# Fitting an antibody to a bacterial sigma-70 region 2 domain

A phenylalanine on one of the target's helices is the landmark of this site, an aromatic ring beside a stretch of charged and polar residues. The target is a bacterial protein containing an RNA polymerase sigma-70 region 2 domain, and the binder is an antibody Fv. All structures and binding effects here, however plausible, are computed predictions and not measurements.

Target sequence: MAGHTDKEEKEFVQLLVTHQSVIRAYVISLLPGLAEAEDVIQNTNEVLWTKRESFELGTNFKAWALTTARFQVMALQQTLKKENRAPLDEDVFNLIAE

Starting antibody: VH: EVQLVESGGGLIQPGGSLRLSCVVSGFTSGNRITSWIRQAPGKGLEWVSVIKRSGRTSYADSVKGRFTISRDSSQNTLYLQMNSLRAEDTAVYYCAREAVPNFAWGQGTLVTVSS VL: DIQMTQSPSPLSASVGDRVTITCQASQDVGGQLNWYQQKPGKAPKLLIHDTLSLQAGVPSRFSGSGSGTDFTFTISSLQPEDIATYYCQQHLYDPLTFGGGTKVEIK

Predicted starting complex, target first:
Amino acid sequence: MAGHTDKEEKEFVQLLVTHQSVIRAYVISLLPGLAEAEDVIQNTNEVLWTKRESFELGTNFKAWALTTARFQVMALQQTLKKENRAPLDEDVFNLIAE
Amino acid sequence: EVQLVESGGGLIQPGGSLRLSCVVSGFTSGNRITSWIRQAPGKGLEWVSVIKRSGRTSYADSVKGRFTISRDSSQNTLYLQMNSLRAEDTAVYYCAREAVPNFAWGQGTLVTVSS
Amino acid sequence: DIQMTQSPSPLSASVGDRVTITCQASQDVGGQLNWYQQKPGKAPKLLIHDTLSLQAGVPSRFSGSGSGTDFTFTISSLQPEDIATYYCQQHLYDPLTFGGGTKVEIK
């Protein structure tokens, strides 16, 4: 309903919008040259939206968003390894992901 | 330092009603996602219901239409209204509240539904 | 509903053993998976949140890994105080669901 939860939701949307470029850059750095990166970015945003009420405003949104993105990339990375299409070896992947 | 205390459990006959309370104390900011979770004797954990920060609610299929989760205007107390109780509702009922990055759990209140 | 399947259930091990519990989700839950420890007569205690993150005060012998549908909880060197039942729980989609539990005993 109306009230401070509406204000919190508006604040969350602003955080989501203002962090789109960093989310995109992170996913692309882990999936260089792959069209699937766009799907991973969209799936990441879906998870962030689904879990928006679990995020505590005033804490580190960037870290939370990039952790979310990392798990979305990890699921695809396993599939790409199986298809011999993984663009980064595991050590490089882990270094960038951190 | 967030503490949750459940109360309102007891012995009730099938078809009866009980209202559980969960009083939250300690420092917290804003509304938090708060859930009821139950554990039948000797069994695993089963999620029962949640009330989100926005006030949206959701229920396990096994309790839909019989149980209602709510909270007071101060957000210090969570309730579970349990109607049309059945023997299979016998369990320890816990409340659990997000205290980012974790959930804080109460100690539980026992509900026994028996003839 | 997302089904969570834990194995093994139960588990016996010796003090000092490496203990591994697996949890499989029927659908992708990303990294939204918690591990709880429950001792008899007590409320569950959160040990690991969001797959990897240890709660404050939780000994470093506890760890988690995995993503998507397949997750692992490890006790690197089992201690007597680790006798408990361990539950995984996904928290991406409602209804939130728990694994069936793994009772860990010392043989």

Heavy-chain residues carry H:, light-chain residues carry L:, and target residues have no prefix. Numbering is sequential along each chain and follows no antibody scheme.

At the start, L:Thr51, L:Leu52 and L:Ser67 lie against that ring, Phe71, while CDR-L3 covers Val47, Thr50 and Lys51. The heavy chain forms salt bridges with Glu8, Glu53 and Glu56. Each variant is made from, and compared with, the best design so far, called the current lead.

## H:Val100Gly + L:Gly31Val

This variant ranks better and becomes the current lead. In CDR-L1, the glycine only grazes Phe71, whereas L:Val31 rests against Phe71, Gln72 and Ala75. In CDR-H3, the valine's faint contact with Ser54 and Glu56 disappears.

The pose shifts: L:His49 reaches Phe71, L:Gln32 hydrogen-bonds to Gln72, and H:Arg56 escapes the like charge of Arg52. Better cover of the nonpolar surface is a plausible cause, though neither mutation is tested alone.

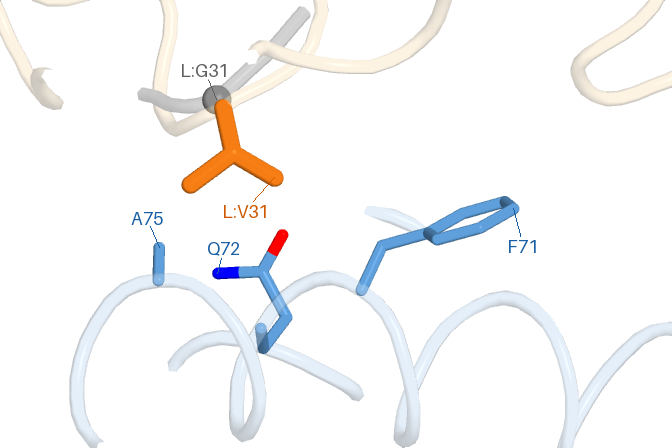
L:Gly31Val near Phe71, Gln72 and Ala75, with the old binder laid onto the new pose (old side chain gray, new orange, target residues blue). In every panel, a dashed line is a polar contact in that particular model; the text counts only contacts that most of the models share.

## H:Arg53Lys + L:Val31Ile

Both mutations are conservative, yet the pair ranks far worse. In CDR-H2, lysine keeps the arginine's hydrogen bond to the Phe55 backbone but loses its salt bridge with Glu8. L:Ile31 touches the same residues as the valine. Elsewhere, H:Glu98 gains a salt bridge with Lys51, while L:Gly64 lets go of Gln78 and L:Leu92 of Val47. These changes do not readily explain so large a drop.

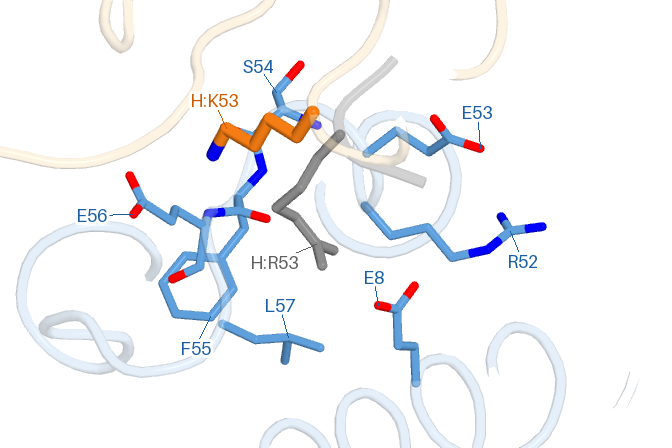
H:Arg53Lys with Glu8, Glu53, Phe55 and Glu56.

## L:Val31Gln + L:His49Trp

The combination is predicted to be strongly deleterious. In the current lead, both L:Val31 and the framework residue L:His49 touch Phe71. The variant cannot be placed reliably on the target, so its contacts are unknown. A longer polar chain and a bulkier ring may crowd Phe71, but either alone could be responsible.

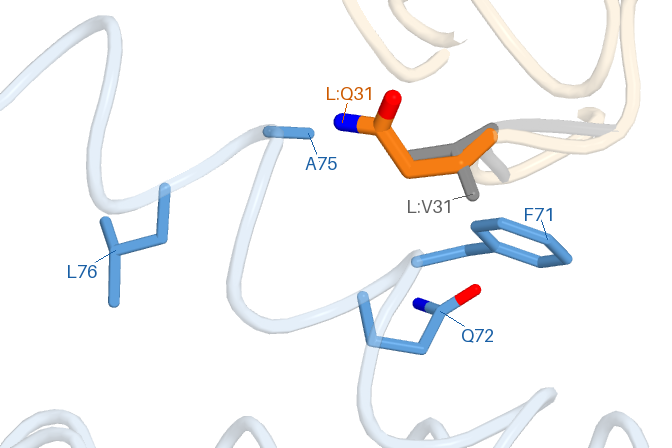
L:Val31Gln near Phe71, Gln72, Ala75 and Leu76, with the variant laid onto the earlier pose.

## L:Leu92Gly + L:Tyr93Trp

This CDR-L3 variant ranks far worse, and its binding pose is too uncertain to read. In the current lead, L:Leu92 spans Val47, Thr50 and Lys51, and L:Tyr93 leans on Thr50. Glycine presumably strips away nonpolar cover and loosens the loop, and the larger tryptophan may add a problem of its own.

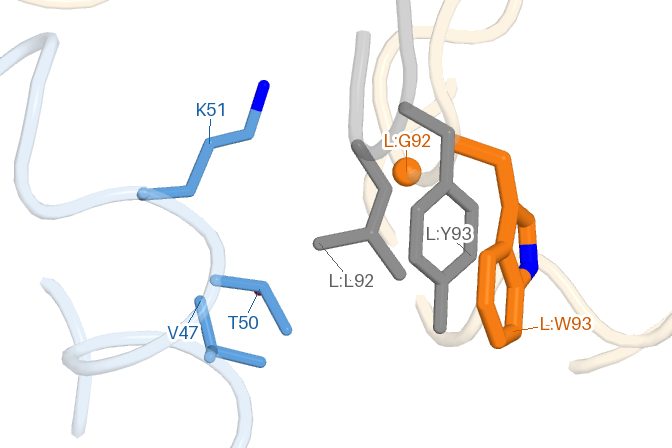
L:Leu92Gly + L:Tyr93Trp with Val47, Thr50 and Lys51.

## H:Arg56Gln + L:Asp50Thr

Together these mutations rank worse. In CDR-H2, the arginine's salt bridge with Glu53 gives way to a glancing contact from neutral glutamine. In CDR-L2, threonine sits against Phe71 as aspartate does. The missing charge pair is a likely cost, although L:Gln32 and L:His91 also lose hydrogen bonds to Gln72 and Lys51, respectively. A new salt bridge from H:Glu98 to Lys51 apparently does not compensate.

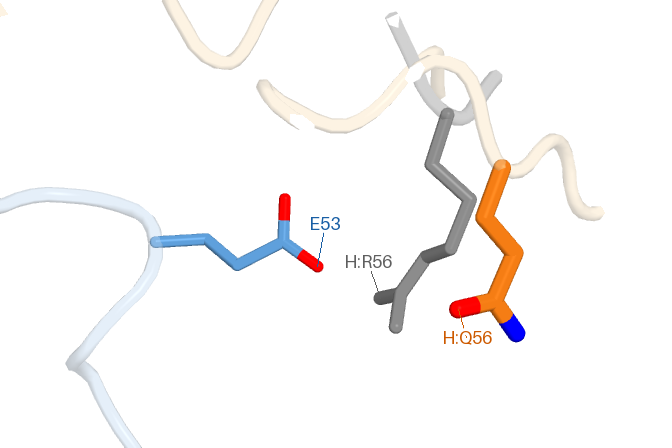
H:Arg56Gln beside Glu53.

## H:Arg53Gln + L:Leu92Tyr

The predicted effect is deleterious. H:Gln53 still touches Glu56 but gives up the arginine's bonds to Glu8 and the Phe55 backbone. L:Tyr92 keeps the leucine's partners and adds a hydrogen bond to Thr50. Meanwhile L:Val31 and L:Gln32 both lose hold of Gln72, so the larger ring may disturb neighboring CDR-L1.

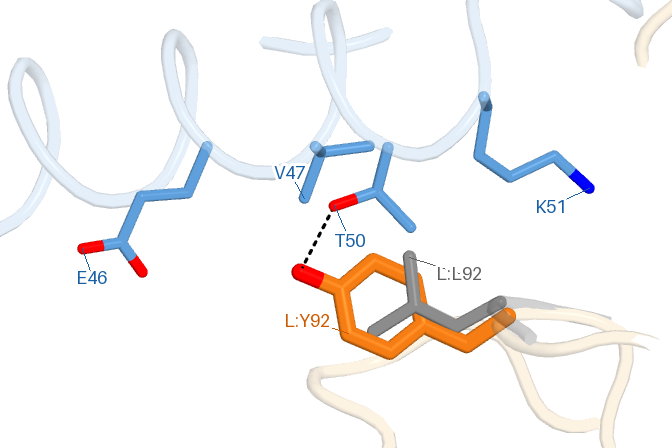
L:Leu92Tyr with Glu46, Val47, Thr50 and Lys51.

## H:Pro101His + L:Gly30Tyr

These mutations are predicted to be beneficial, and both pass into the current lead. In CDR-H3, proline touches only Phe71, while histidine reaches Thr67 as well. In CDR-L1, tyrosine lies along Asn43, Glu46 and Val47, where glycine makes no lasting contact. Rings with polar groups plausibly suit these partly polar helix faces, but their separate contributions are unknown.

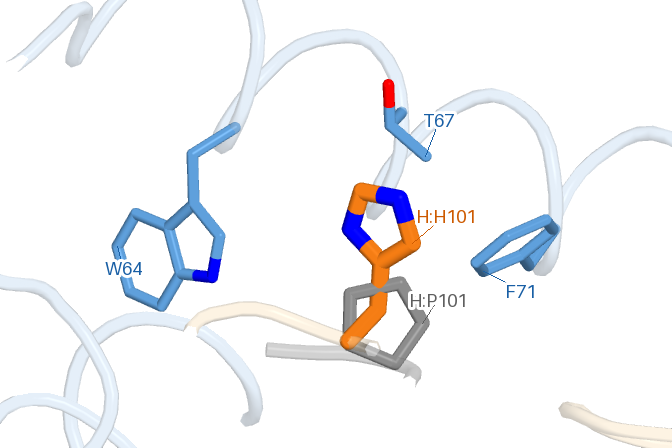
H:Pro101His with Trp64, Thr67 and Phe71.

## H:Gly100Val + L:Tyr30Val

This variant ranks about the same, so the current lead stays. H:Gly100, which now forms a backbone hydrogen bond with Ser54, becomes a valine that just brushes Trp64. L:Val30 keeps Val47 and picks up Gln72 in place of Asn43 and Glu46. Neither the glycine nor the tyrosine appears essential.

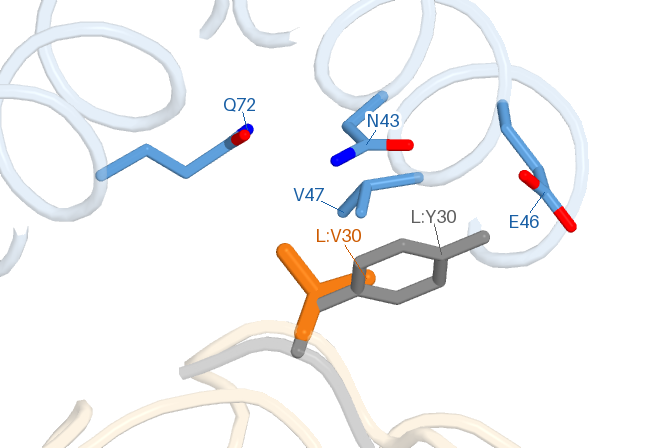
L:Tyr30Val with Asn43, Glu46, Val47 and Gln72.

## H:Arg53Asn + L:Tyr30Ser

The pair is predicted to be neutral and is not kept. In the current lead, H:Arg53 hydrogen-bonds to Glu53 and the Phe55 backbone, whereas asparagine simply lies against Glu56. L:Ser30 trades the tyrosine's broad contact for a hydrogen bond to Gln72, and L:Asp94 comes near the like-charged Glu53. Both mutated positions seem able to accept a small polar residue.

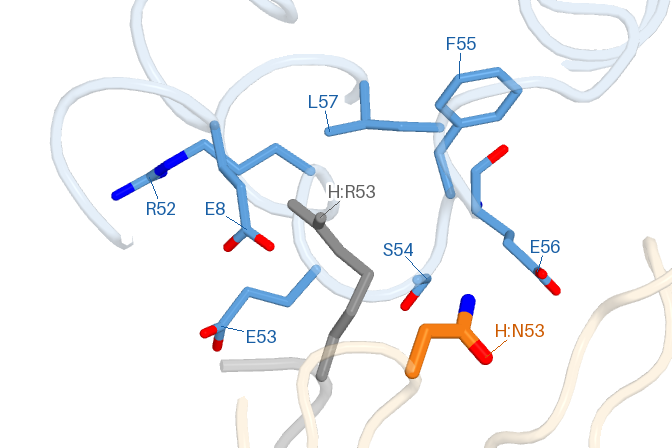
H:Arg53Asn with Glu8, Glu53, Phe55 and Glu56.

## H:Gly100Gln + L:Val31Thr

The ranking hardly moves, leaving the current lead in place. H:Gln100 exchanges the backbone bond to Ser54 for contact with Trp64. L:Thr31, shaped like valine but bearing a hydroxyl, loses Phe71 and hydrogen-bonds to Gln72. The new contacts may roughly repay the old ones.

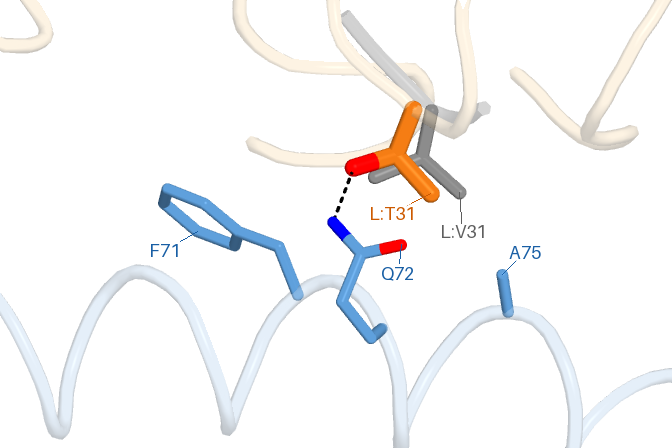
L:Val31Thr with Phe71, Gln72 and Ala75.

## H:Gly30Asp + L:Leu92Ile

A neutral result is predicted, and neither mutation is carried forward. Position H:30, in CDR-H1, stays clear of the target as either glycine or aspartate. L:Ile92 covers Val47, Thr50 and Lys51 just as leucine does, suggesting that size and nonpolar character matter more here than branching.

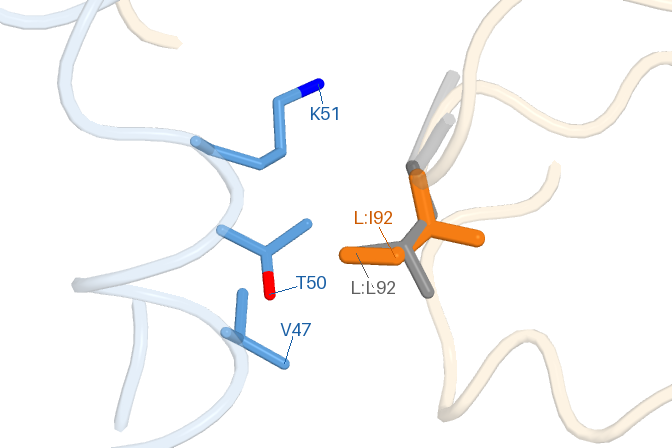
L:Leu92Ile with Val47, Thr50 and Lys51.

## H:Ser54Leu + L:Leu52Val

This variant ranks level with the current lead and is set aside. In CDR-H2, the serine's hydrogen bond to Glu53 is replaced by leucine's contact with Glu8. In CDR-L2, the shorter valine keeps Met74 and Ala75 but no longer reaches Gln78. Neither lost contact seems decisive.

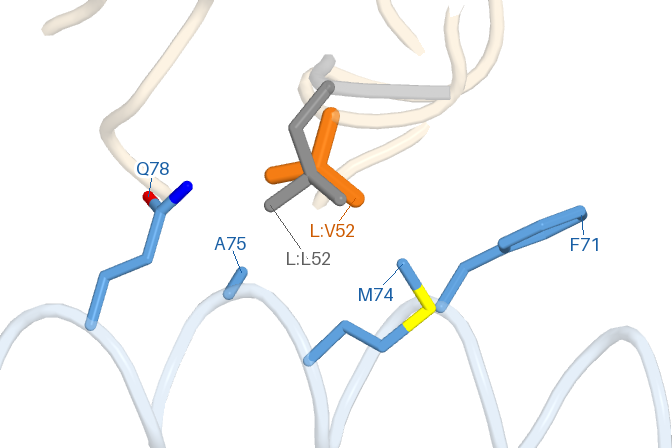
L:Leu52Val with Phe71, Met74, Ala75 and Gln78.

## H:Arg53Leu + L:Ser53Ile

With these two mutations the design ranks better and takes over as the current lead. In CDR-L2, serine hardly reaches Phe71 and Met74, while isoleucine settles against both, a natural match for aromatic and sulfur-containing side chains. H:Leu53 drops the arginine's hydrogen bonds and rests on Glu56, and H:Arg56 gains contact with Gly3. Burial of the nonpolar patch is an appealing explanation, but the leucine may contribute too.

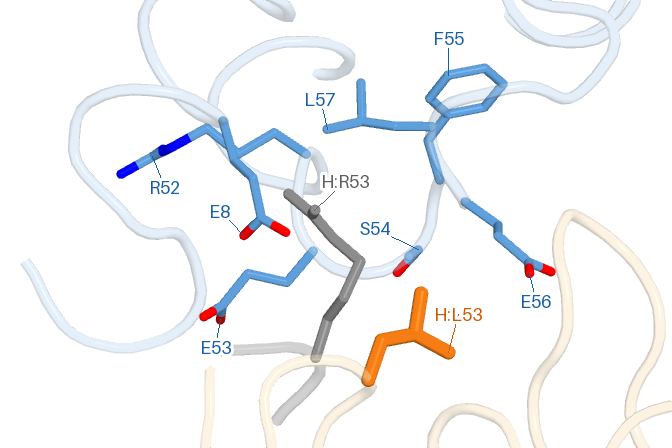
H:Arg53Leu with Glu8, Glu53, Phe55 and Glu56.

## L:Tyr30Lys + L:His91Asp

The predicted outcome is neutral, and the current lead is retained. L:Lys30 covers the same residues as tyrosine, turns a hydrogen bond with Glu46 into a salt bridge and hydrogen-bonds to Asn43. In CDR-L3, L:Asp91 replaces the histidine's hydrogen bonds to Lys51 with a salt bridge. The cost of pulling charged groups out of water may cancel the added attraction.

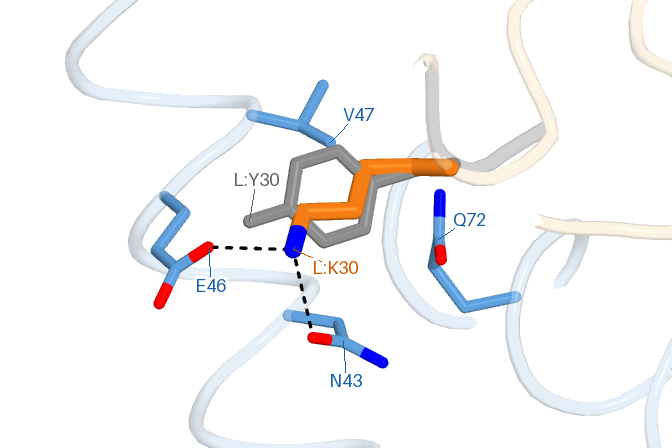
L:Tyr30Lys with Asn43, Glu46, Val47 and Gln72.

## H:Ser54Ile + L:Tyr93His

This variant ranks about the same and is not adopted. H:Ile54 extends the serine's contact with Gly3 to His4. L:His93 only skims Thr50, which tyrosine covers, and L:Leu92 slips off Val47. A small gain at the target's N-terminus may offset a small loss in CDR-L3.

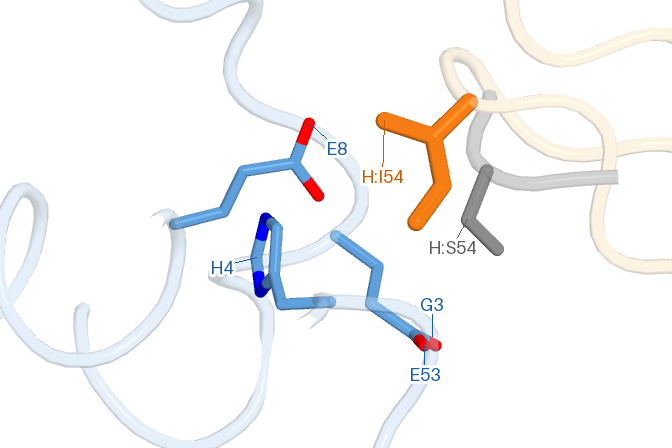
H:Ser54Ile with Gly3, His4, Glu8 and Glu53.

## What the target asks of a binder

The best design carries H:Arg53Leu + H:Val100Gly + H:Pro101His + L:Gly30Tyr + L:Gly31Val + L:Ser53Ile. It ranks far better than the start, and its interface is predicted with confidence.

Final antibody: VH: EVQLVESGGGLIQPGGSLRLSCVVSGFTSGNRITSWIRQAPGKGLEWVSVIKLSGRTSYADSVKGRFTISRDSSQNTLYLQMNSLRAEDTAVYYCAREAGHNFAWGQGTLVTVSS VL: DIQMTQSPSPLSASVGDRVTITCQASQDVYVQLNWYQQKPGKAPKLLIHDTLILQAGVPSRFSGSGSGTDFTFTISSLQPEDIATYYCQQHLYDPLTFGGGTKVEIK

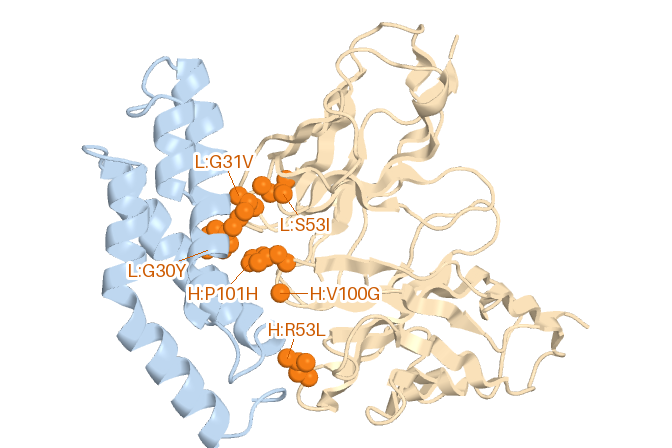
The final complex, with the target pale blue, the binder pale orange and side chains that differ from the start as orange spheres.

The predictions favor close cover of Phe71 and Met74. Compact, mostly nonpolar side chains at L:31, L:52 and L:53 provide it, together with histidines at L:49 and H:101. Over Val47, Thr50 and Lys51, they favor leucine or isoleucine at L:92, beside tyrosine or histidine at L:93.

On the charged side, the favored design pairs H:Arg32 with Glu56, H:Lys52 and H:Arg56 with Glu53, and H:Glu98 with Lys51, though of these only H:56 is varied. Positions L:30, H:54 and H:100 accept varied side chains, and H:53 needs no positive charge.

Since every variant changes two residues, the cautions are tentative. The predictions argue against enlarging L:31 and L:49 around Phe71, placing glycine or tyrosine at L:92, and neutralizing H:Arg56. They also give no reason to expect tighter binding from extra salt bridges alone.